# Designing a nanobody against the N-glycosidase Npun_R5314

The target is the N-glycosidase Npun_R5314 from Nostoc punctiforme.

Target sequence: MTIYFYKVWQPYGCFSNFSPHGIHIQDTYWATVEHYYQAQKFVGSKDAAIIPLIHAAATPEEAAALGRCSTRQLRRDWDLVKTQIMREAVLKKFLTHADIREVLLKTGDELLVENSPTDSFWGCGANKAGLNHLGKTLMSVREEIRNLLSLTGIYE

Starting nanobody, numbered sequentially rather than by an antibody scheme: QVQLVESGGGLVQPGGSLRLSCAASGFTDSNMYMTWVRQAPGKGPEWIAVILTEDFSLRTDSTKGRFTISRDNAKNTLYLQMTSLKPEDTALYYCAKFSVRTLALLYRGPGTQVTVSS

Backbone model:
């Protein structure tokens, strides 16, 4: 069975990067995965001064708008690292929040698809032919957490 | 360079307590996924406790809740609090940084010996 997710208010909305599930990375708190992801675009770039503005954005929508501004220079290696950066943030999110971790683990081995009509890299796109990298990241994180919890006799 | 150095081992009587420390330095990785592993003579390595986030740690059933992992981020130090020690806990104890993705130990210290004996 395929599980589709998209908006935070819909079923499985906690899988969205916009969900209000904050994370700590290097002792810095980020309100959502989206805040962190968008800020990472500028690490080491000439426009790194935008990072505090993205961090302080009131909403993930504002953080995304700041990170998509075409007048700012991204870090030179962004296309090489963006998937691993997303993976790091998604892993931390589901390690941090036990309630949504349970939701993720309860999906078993089902296919997870971000049903985004406009994003063919992270989601499935309008024609369902997109790369679904967020869904793939979620399924990979699901398996990693499952393997960790299955170590002999290890529990919370 | 990355370095992990354990301390706090020694000889202790059954029922005693020890607190092991692991001083970490040289890491540039933002993720401090750490474990305590023990190895007794003639036995394979045993993962005994894992720390993933400030609020998420795991521990093995084999110690029946007697061992607790913790971390002091300001001192970059990992701890293992051991209580109600038994002769079967005698082993070399070492800390390690591991990959959650592969469960491989990426870096480990030389270890500190714990000997539980009358």
């Amino acid at each position: 069975m395929t599980i589709y997710f998209y908006k935070v208010w819909q079923p499985y909305g906690c899988f969205s990067n916009f969900s209000p599930h904050g994370i700590h990375i290097q002792d810095t708190y980020w309100a959502t995965v989206e805040h962190y992801y968008q800020a990472q675009k500028f690490v080491g770039s000439k426009d790194a001064a935008i990072i505090p503005l993205i961090h302080a954005a009131a909403t993930p929508e504002e953080a995304a708008a700041l990170g998509r501004c075409s007048t700012r220079q991204l870090r030179r290696d962004w296309d090489l690292v963006k998937t691993q950066i997303m993976r790091e943030a998604v892993l931390k999110k589901f390690l941090t929040h036990a309630d949504i971790r349970e939701v993720l683990l309860k999906t078993g081995d089902e296919l997870l698809v971000e049903n985004s009509p406009t994003d063919s890299f992270w989601g499935c796109g309008a024609n369902k032919a997109g790369l679904n990298h967020l869904g793939k990241t979620l399924m990979s994180v699901r398996e990693e957490i499952r393997n960790l919890l299955s170590l002999t006799g290890i529990y919370e | 360079q990355v370095q992990l150095v354990e301390s706090g081992g020694g000889l202790v009587q059954p029922g005693g307590s020890l607190r092991l420390s692991c001083a970490a330095s040289g890491f540039t990785d933002s993720n401090m996924y750490m474990t305590w592993v023990r190895q007794a003579p003639g036995k394979g390595p045993e993962w005994i406790a894992v720390i993933l986030t400030e609020d998420f740690s795991l521990r093995t059933d084999s110690t029946k809740g007697r061992f607790t992992i913790s971390r002091d981020n300001a001192k970059n130090t990992l701890y293992l609090q051991m209580t109600s020690l038994k002769p079967e806990d005698t082993a070399l104890y070492y800390c390690a940084k591991f990959s959650v993705r592969t469960l491989a130990l990426l870096y480990r210290g030389p270890g500190t010996q714990v000997t539980v004996s009358s």

All structures and binding effects here come from computation, not from measurement.

## 1. T53->I

Q: Is the predicted effect of the binder edit T53->I on affinity positive, negative or null?

A: Strongly negative. T53, in CDR2, rests against target L95, and with isoleucine no reliable bound arrangement emerges. The extra bulk or the missing hydroxyl may be responsible. The starting design remains the parent, the best design so far, on which each mutant is built.

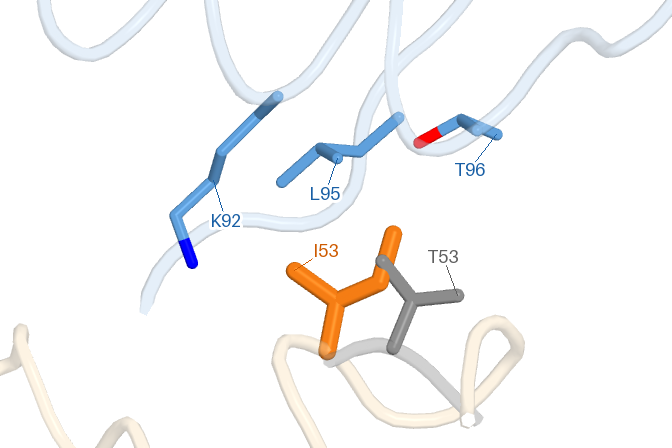
T53->I beside target K92, L95 and T96, with the old side chain gray, the new one orange and target residues blue. These views use one predicted model apiece and draw its polar contacts as dashes; a bond that most other predictions lack is treated as absent in the text.

## 2. A104->G

Q: Is the A104->G mutant predicted to improve on the parent?

A: No, it is a step backward and is dropped. A104, in CDR3, has no lasting target contact, and glycine only grazes target Y155. Yet the binder shifts: its Y33 gains contacts with target E144 and L148, but its Y33 and F56 leave target L95, and its L58 leaves target L148. Glycine may make the loop too flexible.

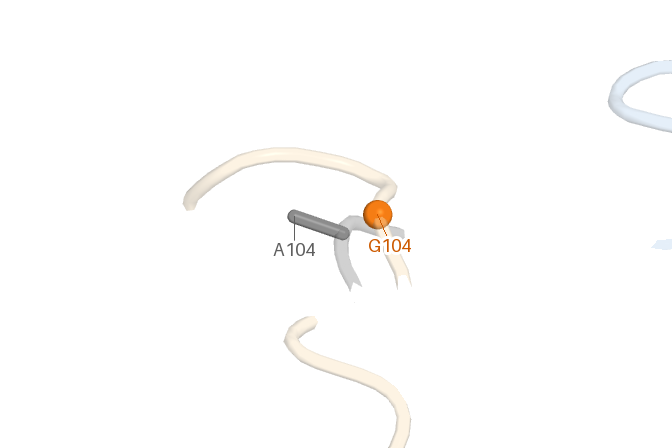
A104->G, with the old binder overlaid on the new pose and no target residue near enough to draw.

## 3. Y33->K and L58->Y

Q: Suppose the budget covers only mutants expected to bind better. Does Y33->K with L58->Y qualify?

A: It doesn't; predicted binding falls sharply. In the parent, Y33 of CDR1 lies on target L91 and L95, while L58 of CDR2 nestles among target L148, L149, I154, Y155 and E156. The mutant has no trustworthy pose. A charge beside leucines or a large ring in a crowded site could each be at fault.

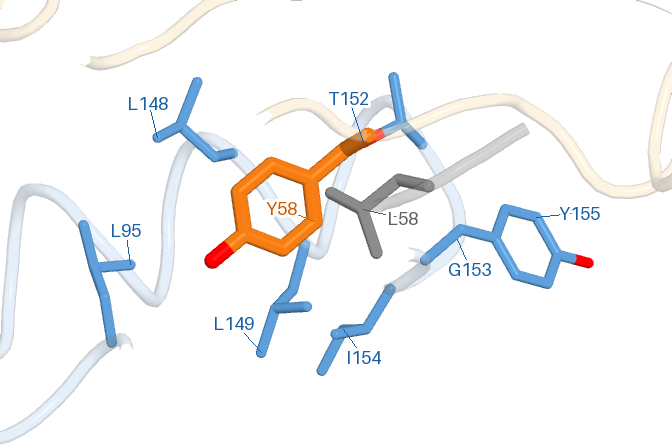
L58->Y with target L95, L148, L149, T152, G153, I154 and Y155.

## 4. T28->S, Y33->I, T53->Y and F98->V

Q: How do T28->S, Y33->I, T53->Y and F98->V together affect the modelled bound state?

A: It is greatly destabilised. The parent's T28 only brushes target Q26, but its Y33, T53 and F98 between them cover target L91, L95 and L148. The mutant cannot be placed with confidence. Reshaping three side chains over these leucines probably spoils the fit, though no single edit can be blamed.

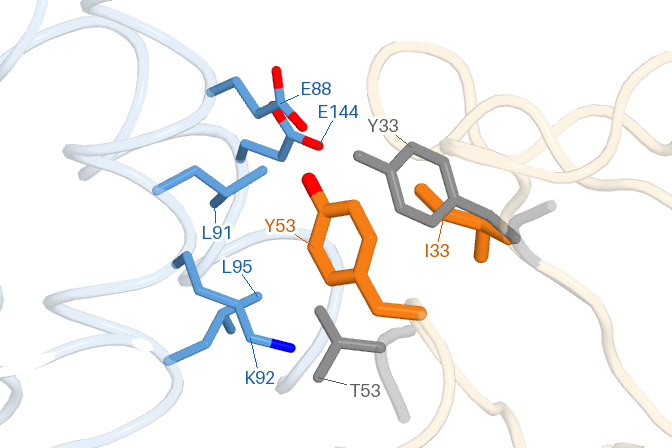
T53->Y and Y33->I with target E88, L91, K92, L95 and E144, the old binder overlaid on the new pose.

## 5. F56->R and V100->Y

Q: Should F56->R with V100->Y be considered a gain-of-binding mutant?

A: No, it is predicted to lose much of its binding. The parent's F56 (CDR2) meets the target's L95, R101 and E156, and its V100 (CDR3) meets target L91. No dependable complex forms after the edits. Arginine may be repelled by the target's R101, and tyrosine may be too large to replace valine.

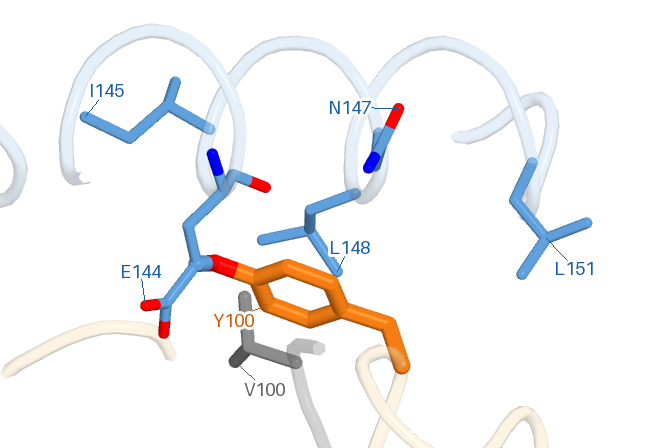
V100->Y with target E144, I145, N147, L148 and L151, the old binder overlaid on the new pose.

## 6. N31->D and V100->L

Q: Would you expect N31->D and V100->L to help the binder engage the target?

A: Yes, they are predicted to help. In CDR1, N31 hardly reaches target K92, whereas D31 forms a salt bridge with it. Binder V100 touches only target L91, while the longer L100 spans target L91, L95 and L148. Binder V50 also gains contact with target L148. Either charge pairing or fuller hydrophobic packing could explain the gain. This mutant becomes the parent.

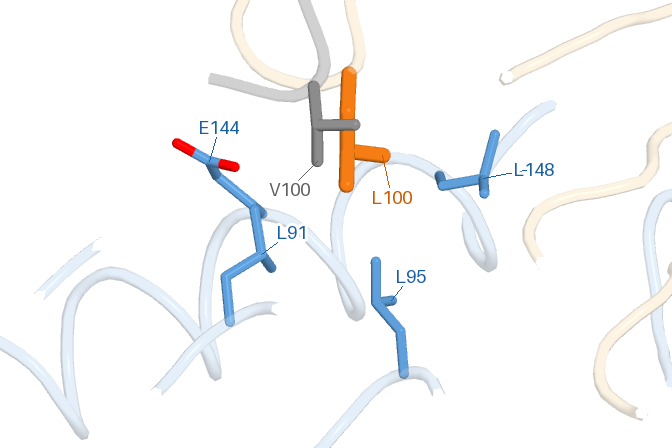
V100->L with target L91, L95, E144 and L148.

## 7. T53->I and S99->I

Q: Is the computed effect of T53->I plus S99->I on affinity positive, negative or null?

A: About null, so the parent stays. Its T53 hydrogen-bonds to the backbone of target L95. Isoleucine cannot do that, but lies against target L95 and T96. Binder position 99, in CDR3, makes no stable contact either way. The salt bridge to target K92 disappears, while binder L52 gains target L95, so losses and gains may cancel.

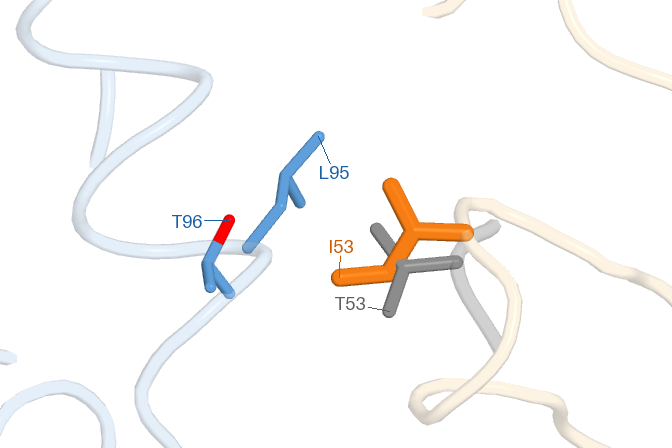
T53->I with target L95 and T96.

## 8. D31->N, D55->S, L100->V and L106->E

Q: Are D31->N, D55->S, L100->V and L106->E together predicted to improve on the parent?

A: No, the two are roughly equal, and the parent is kept. Reverting binder positions 31 and 100 removes the salt bridge and leucine's wider reach. However, binder N31 now hydrogen-bonds with target H24 and K92, and S55 in CDR2 with the backbone of target T96. Binder position 106 stays off the target. The new polar contacts may compensate.

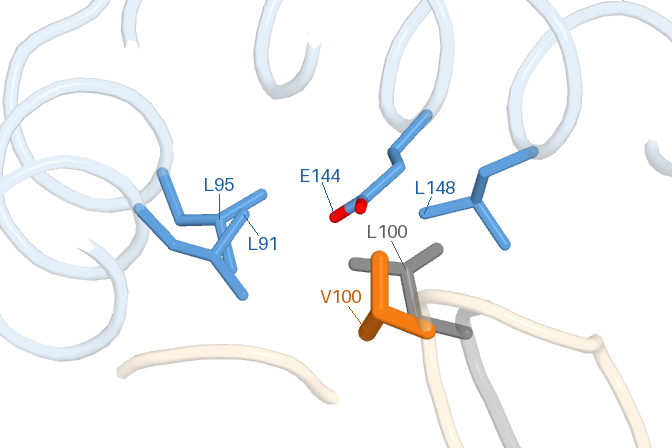
L100->V with target L91, L95, E144 and L148.

## 9. R59->Y

Q: If only predicted improvements earn a place, does R59->Y qualify?

A: It doesn't; predicted binding is flat. This CDR2 residue bonds backbone to backbone with target Y155, and tyrosine preserves that bond. A main-chain contact plausibly depends little on the side chain.

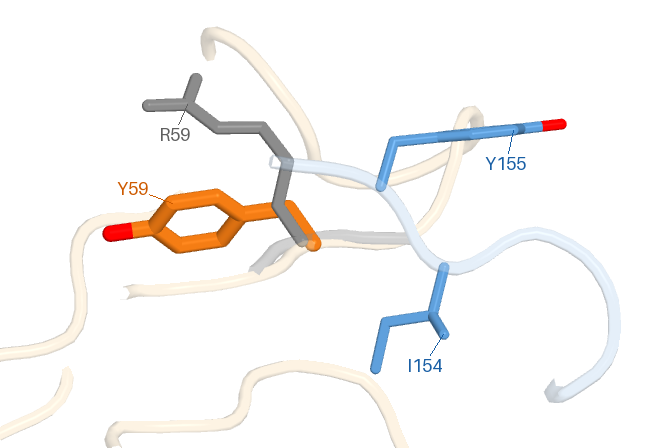
R59->Y with target I154 and Y155.

## 10. M32->Q

Q: How would you characterise the impact of M32->Q on the modelled bound state?

A: Its stability is essentially unaltered, so the edit is not kept. Neither side chain at this CDR1 position holds on to the target. Elsewhere, main-chain pairings with target G153 and Y155 are lost, while other hydrogen bonds appear to target Q26 and Y155, perhaps an even trade.

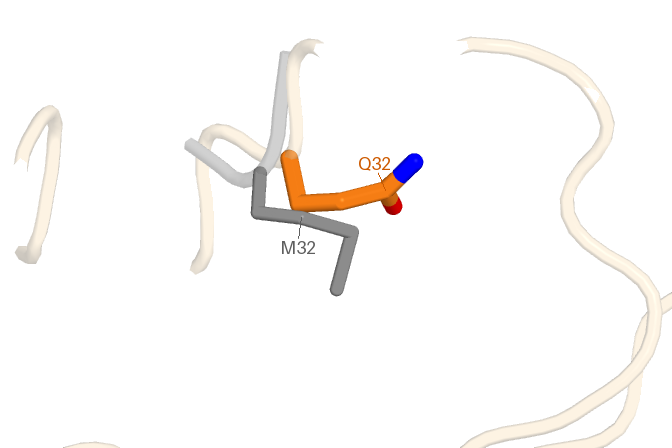
M32->Q, with no target residue near enough to draw.

## 11. T53->I and A104->S

Q: Does T53->I with A104->S count as a gain-of-binding mutant?

A: No, the predicted loss is large, and no convincing pose remains. The parent's T53 both touches and hydrogen-bonds to target L95, while its A104 has no regular partner. Mutant 1 makes isoleucine the likelier culprit, but this pair does not separate the edits.

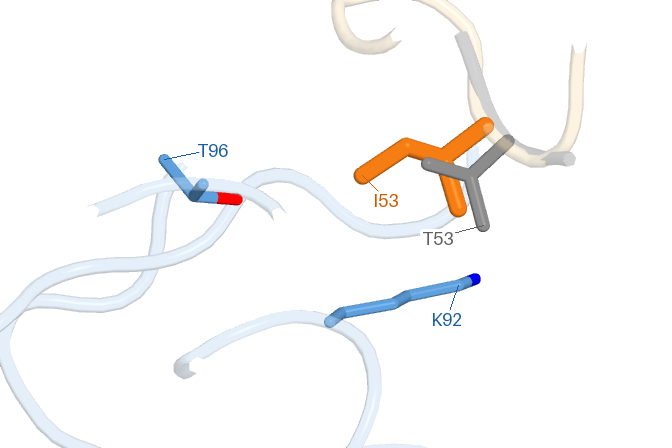
T53->I with target K92 and T96, the old binder overlaid on the new pose.

## 12. D55->N and L100->V

Q: Would you expect D55->N and L100->V to help engagement?

A: No, they are predicted to hinder it. Binder position 55 only skims the target before and after. Valine keeps target L91 but gives up target L95 and L148. Unlike serine in mutant 8, asparagine at 55 adds no hydrogen bond, which may leave the lost packing uncompensated.

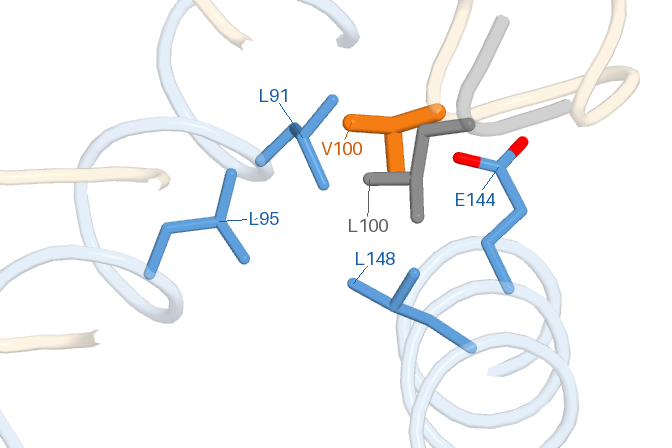
L100->V with target L91, L95, E144 and L148.

## 13. L103->F

Q: Is the predicted effect of L103->F on affinity positive, negative or null?

A: Very negative. L103, in CDR3, sits against target L148 and L151, whereas phenylalanine meets target N147 and L148. Binder V50 and F98 also lose target L148, and binder R101 stops packing against target E144. The rigid ring seems to disturb its neighbours, so shape probably matters as well as hydrophobicity.

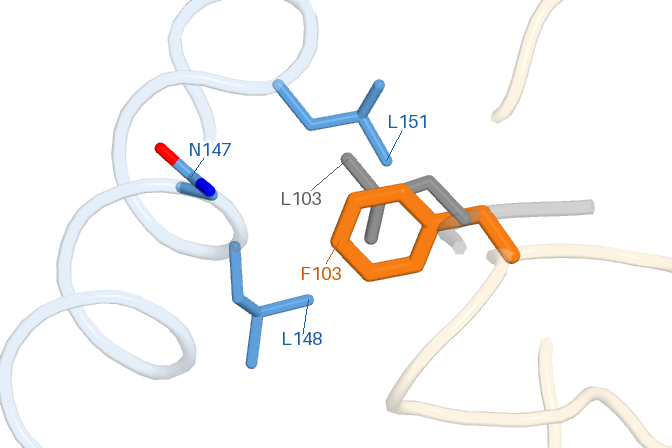
L103->F with target N147, L148 and L151.

## 14. Y33->F, S99->I, A104->S and L105->W

Q: Is the mutant with Y33->F, S99->I, A104->S and L105->W predicted to improve on the parent?

A: Yes, it is an improvement, and all four edits carry forward. Binder F33 keeps tyrosine's contact with target L95, and the three CDR3 positions have no persistent contact before or after. Binder S30 and D31 gain hydrogen bonds to target D27 and Q26 respectively, while some packing on target L148 and E156 goes. These contacts do not clearly explain the gain or single out an edit.

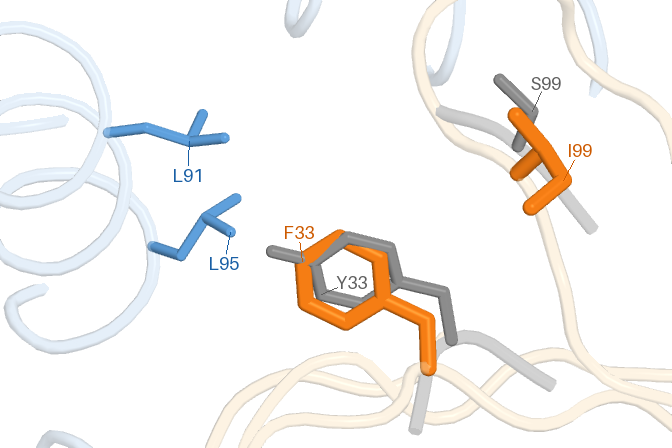
Y33->F and S99->I with target L91 and L95.

## 15. T53->I

Q: With room only for predicted gains, does T53->I qualify on this parent?

A: It doesn't; computed binding goes down. Isoleucine touches target K92, L95 and T96 but forfeits threonine's hydrogen bond to the backbone of target L95. Broader contact apparently does not make up for losing a small, polar side chain.

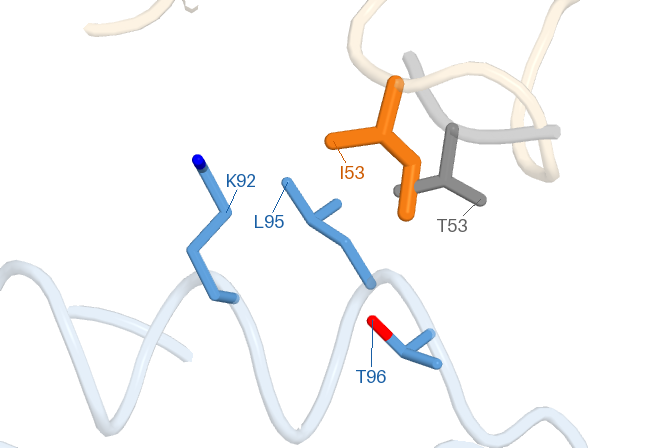
T53->I with target K92, L95 and T96.

## 16. D29->L, T53->I, L58->V and R101->H

Q: What do the binder edits D29->L, T53->I, L58->V and R101->H do to the modelled bound state?

A: They destabilise it severely, and the binder moves. Its positions 29 and 53 lose hydrogen bonds to target Q26 and L95 respectively. Its shorter V58 loses target L149, though it meets target Y155 and E156. Its H101 offers target E144 a hydrogen bond in place of a salt bridge. Several losses probably add up.

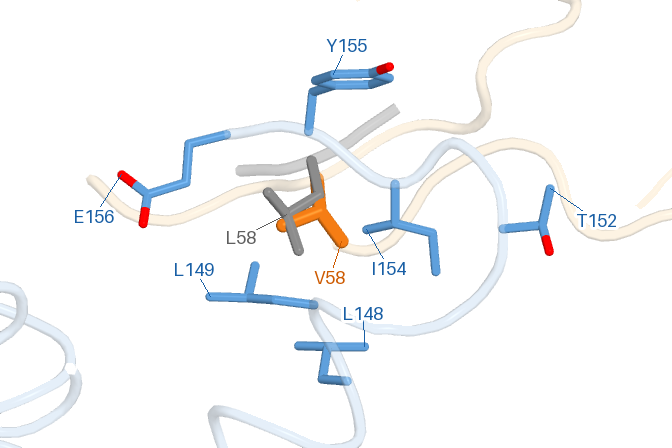
L58->V with target L148, L149, T152, I154, Y155 and E156.

## 17. D29->F

Q: Should D29->F be considered a gain-of-binding mutant?

A: Yes, it gains predicted binding and becomes the parent. D29, in CDR1, hydrogen-bonds to target Q26, while F29 has no settled contact. Binder T28 now leans on target Q26, and binder D31 loses its salt bridge with target K92. The contacts leave the gain unexplained, although the loop may settle differently.

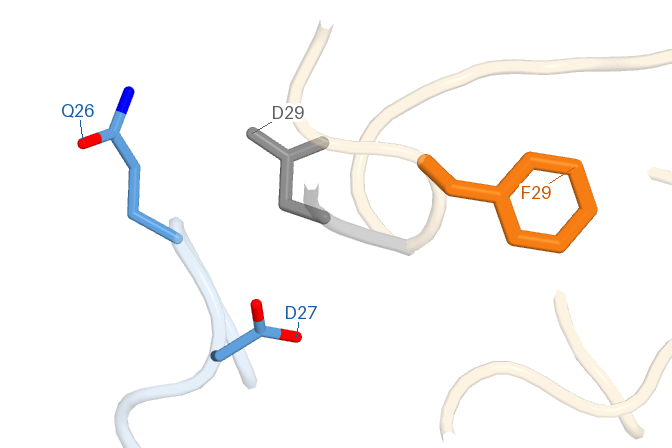
D29->F with target Q26 and D27.

## What the target asks of a binder

Mutant 17 is the best design overall and is predicted to bind far better than the start. It carries D29->F, N31->D, Y33->F, S99->I, V100->L, A104->S and L105->W.

Final sequence: QVQLVESGGGLVQPGGSLRLSCAASGFTFSDMFMTWVRQAPGKGPEWIAVILTEDFSLRTDSTKGRFTISRDNAKNTLYLQMTSLKPEDTALYYCAKFILRTLSWLYRGPGTQVTVSS

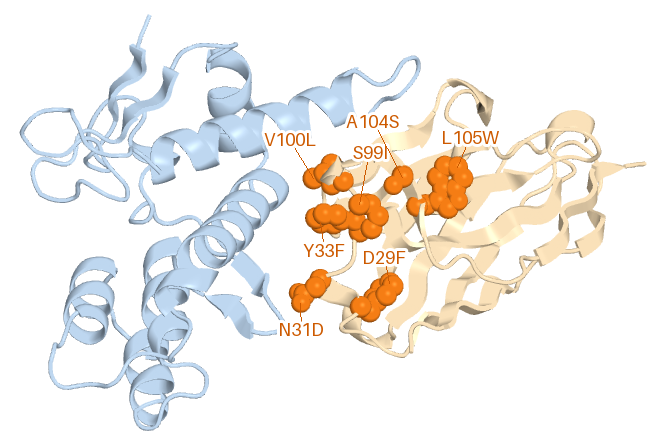
The whole final complex, with the target pale blue, the binder pale orange and side chains that differ from the start as orange spheres.

The predictions favor a closely fitted hydrophobic surface over target L91, L95, L148, L149 and L151. The binder supplies aromatic rings at 33, 47, 56 and 98 and leucines at 52, 58, 100 and 103. Leucine at 100 covers more of this patch than valine, although its benefit is never isolated.

Around that core, the favored design keeps a small threonine at 53 and an arginine at 101 that pairs with target E144. Binder positions 59 and 61 bond through their backbones to target Y155 and G153, and 59 accepts either arginine or tyrosine. Binder S30 and D31 offer hydrogen bonds to target D27 and Q26, while the salt bridge to target K92 appears dispensable.

The predictions disfavor phenylalanine at binder position 103, glycine at 104 and isoleucine at 53, which is at best neutral in combination. Positive charges at 33 or 56 and tyrosines at 53, 58 or 100 are also suspect, though they appear only alongside other edits. Positions off the interface deserve attention too, since single edits at 29 and 104 change predicted binding without making a firm contact of their own.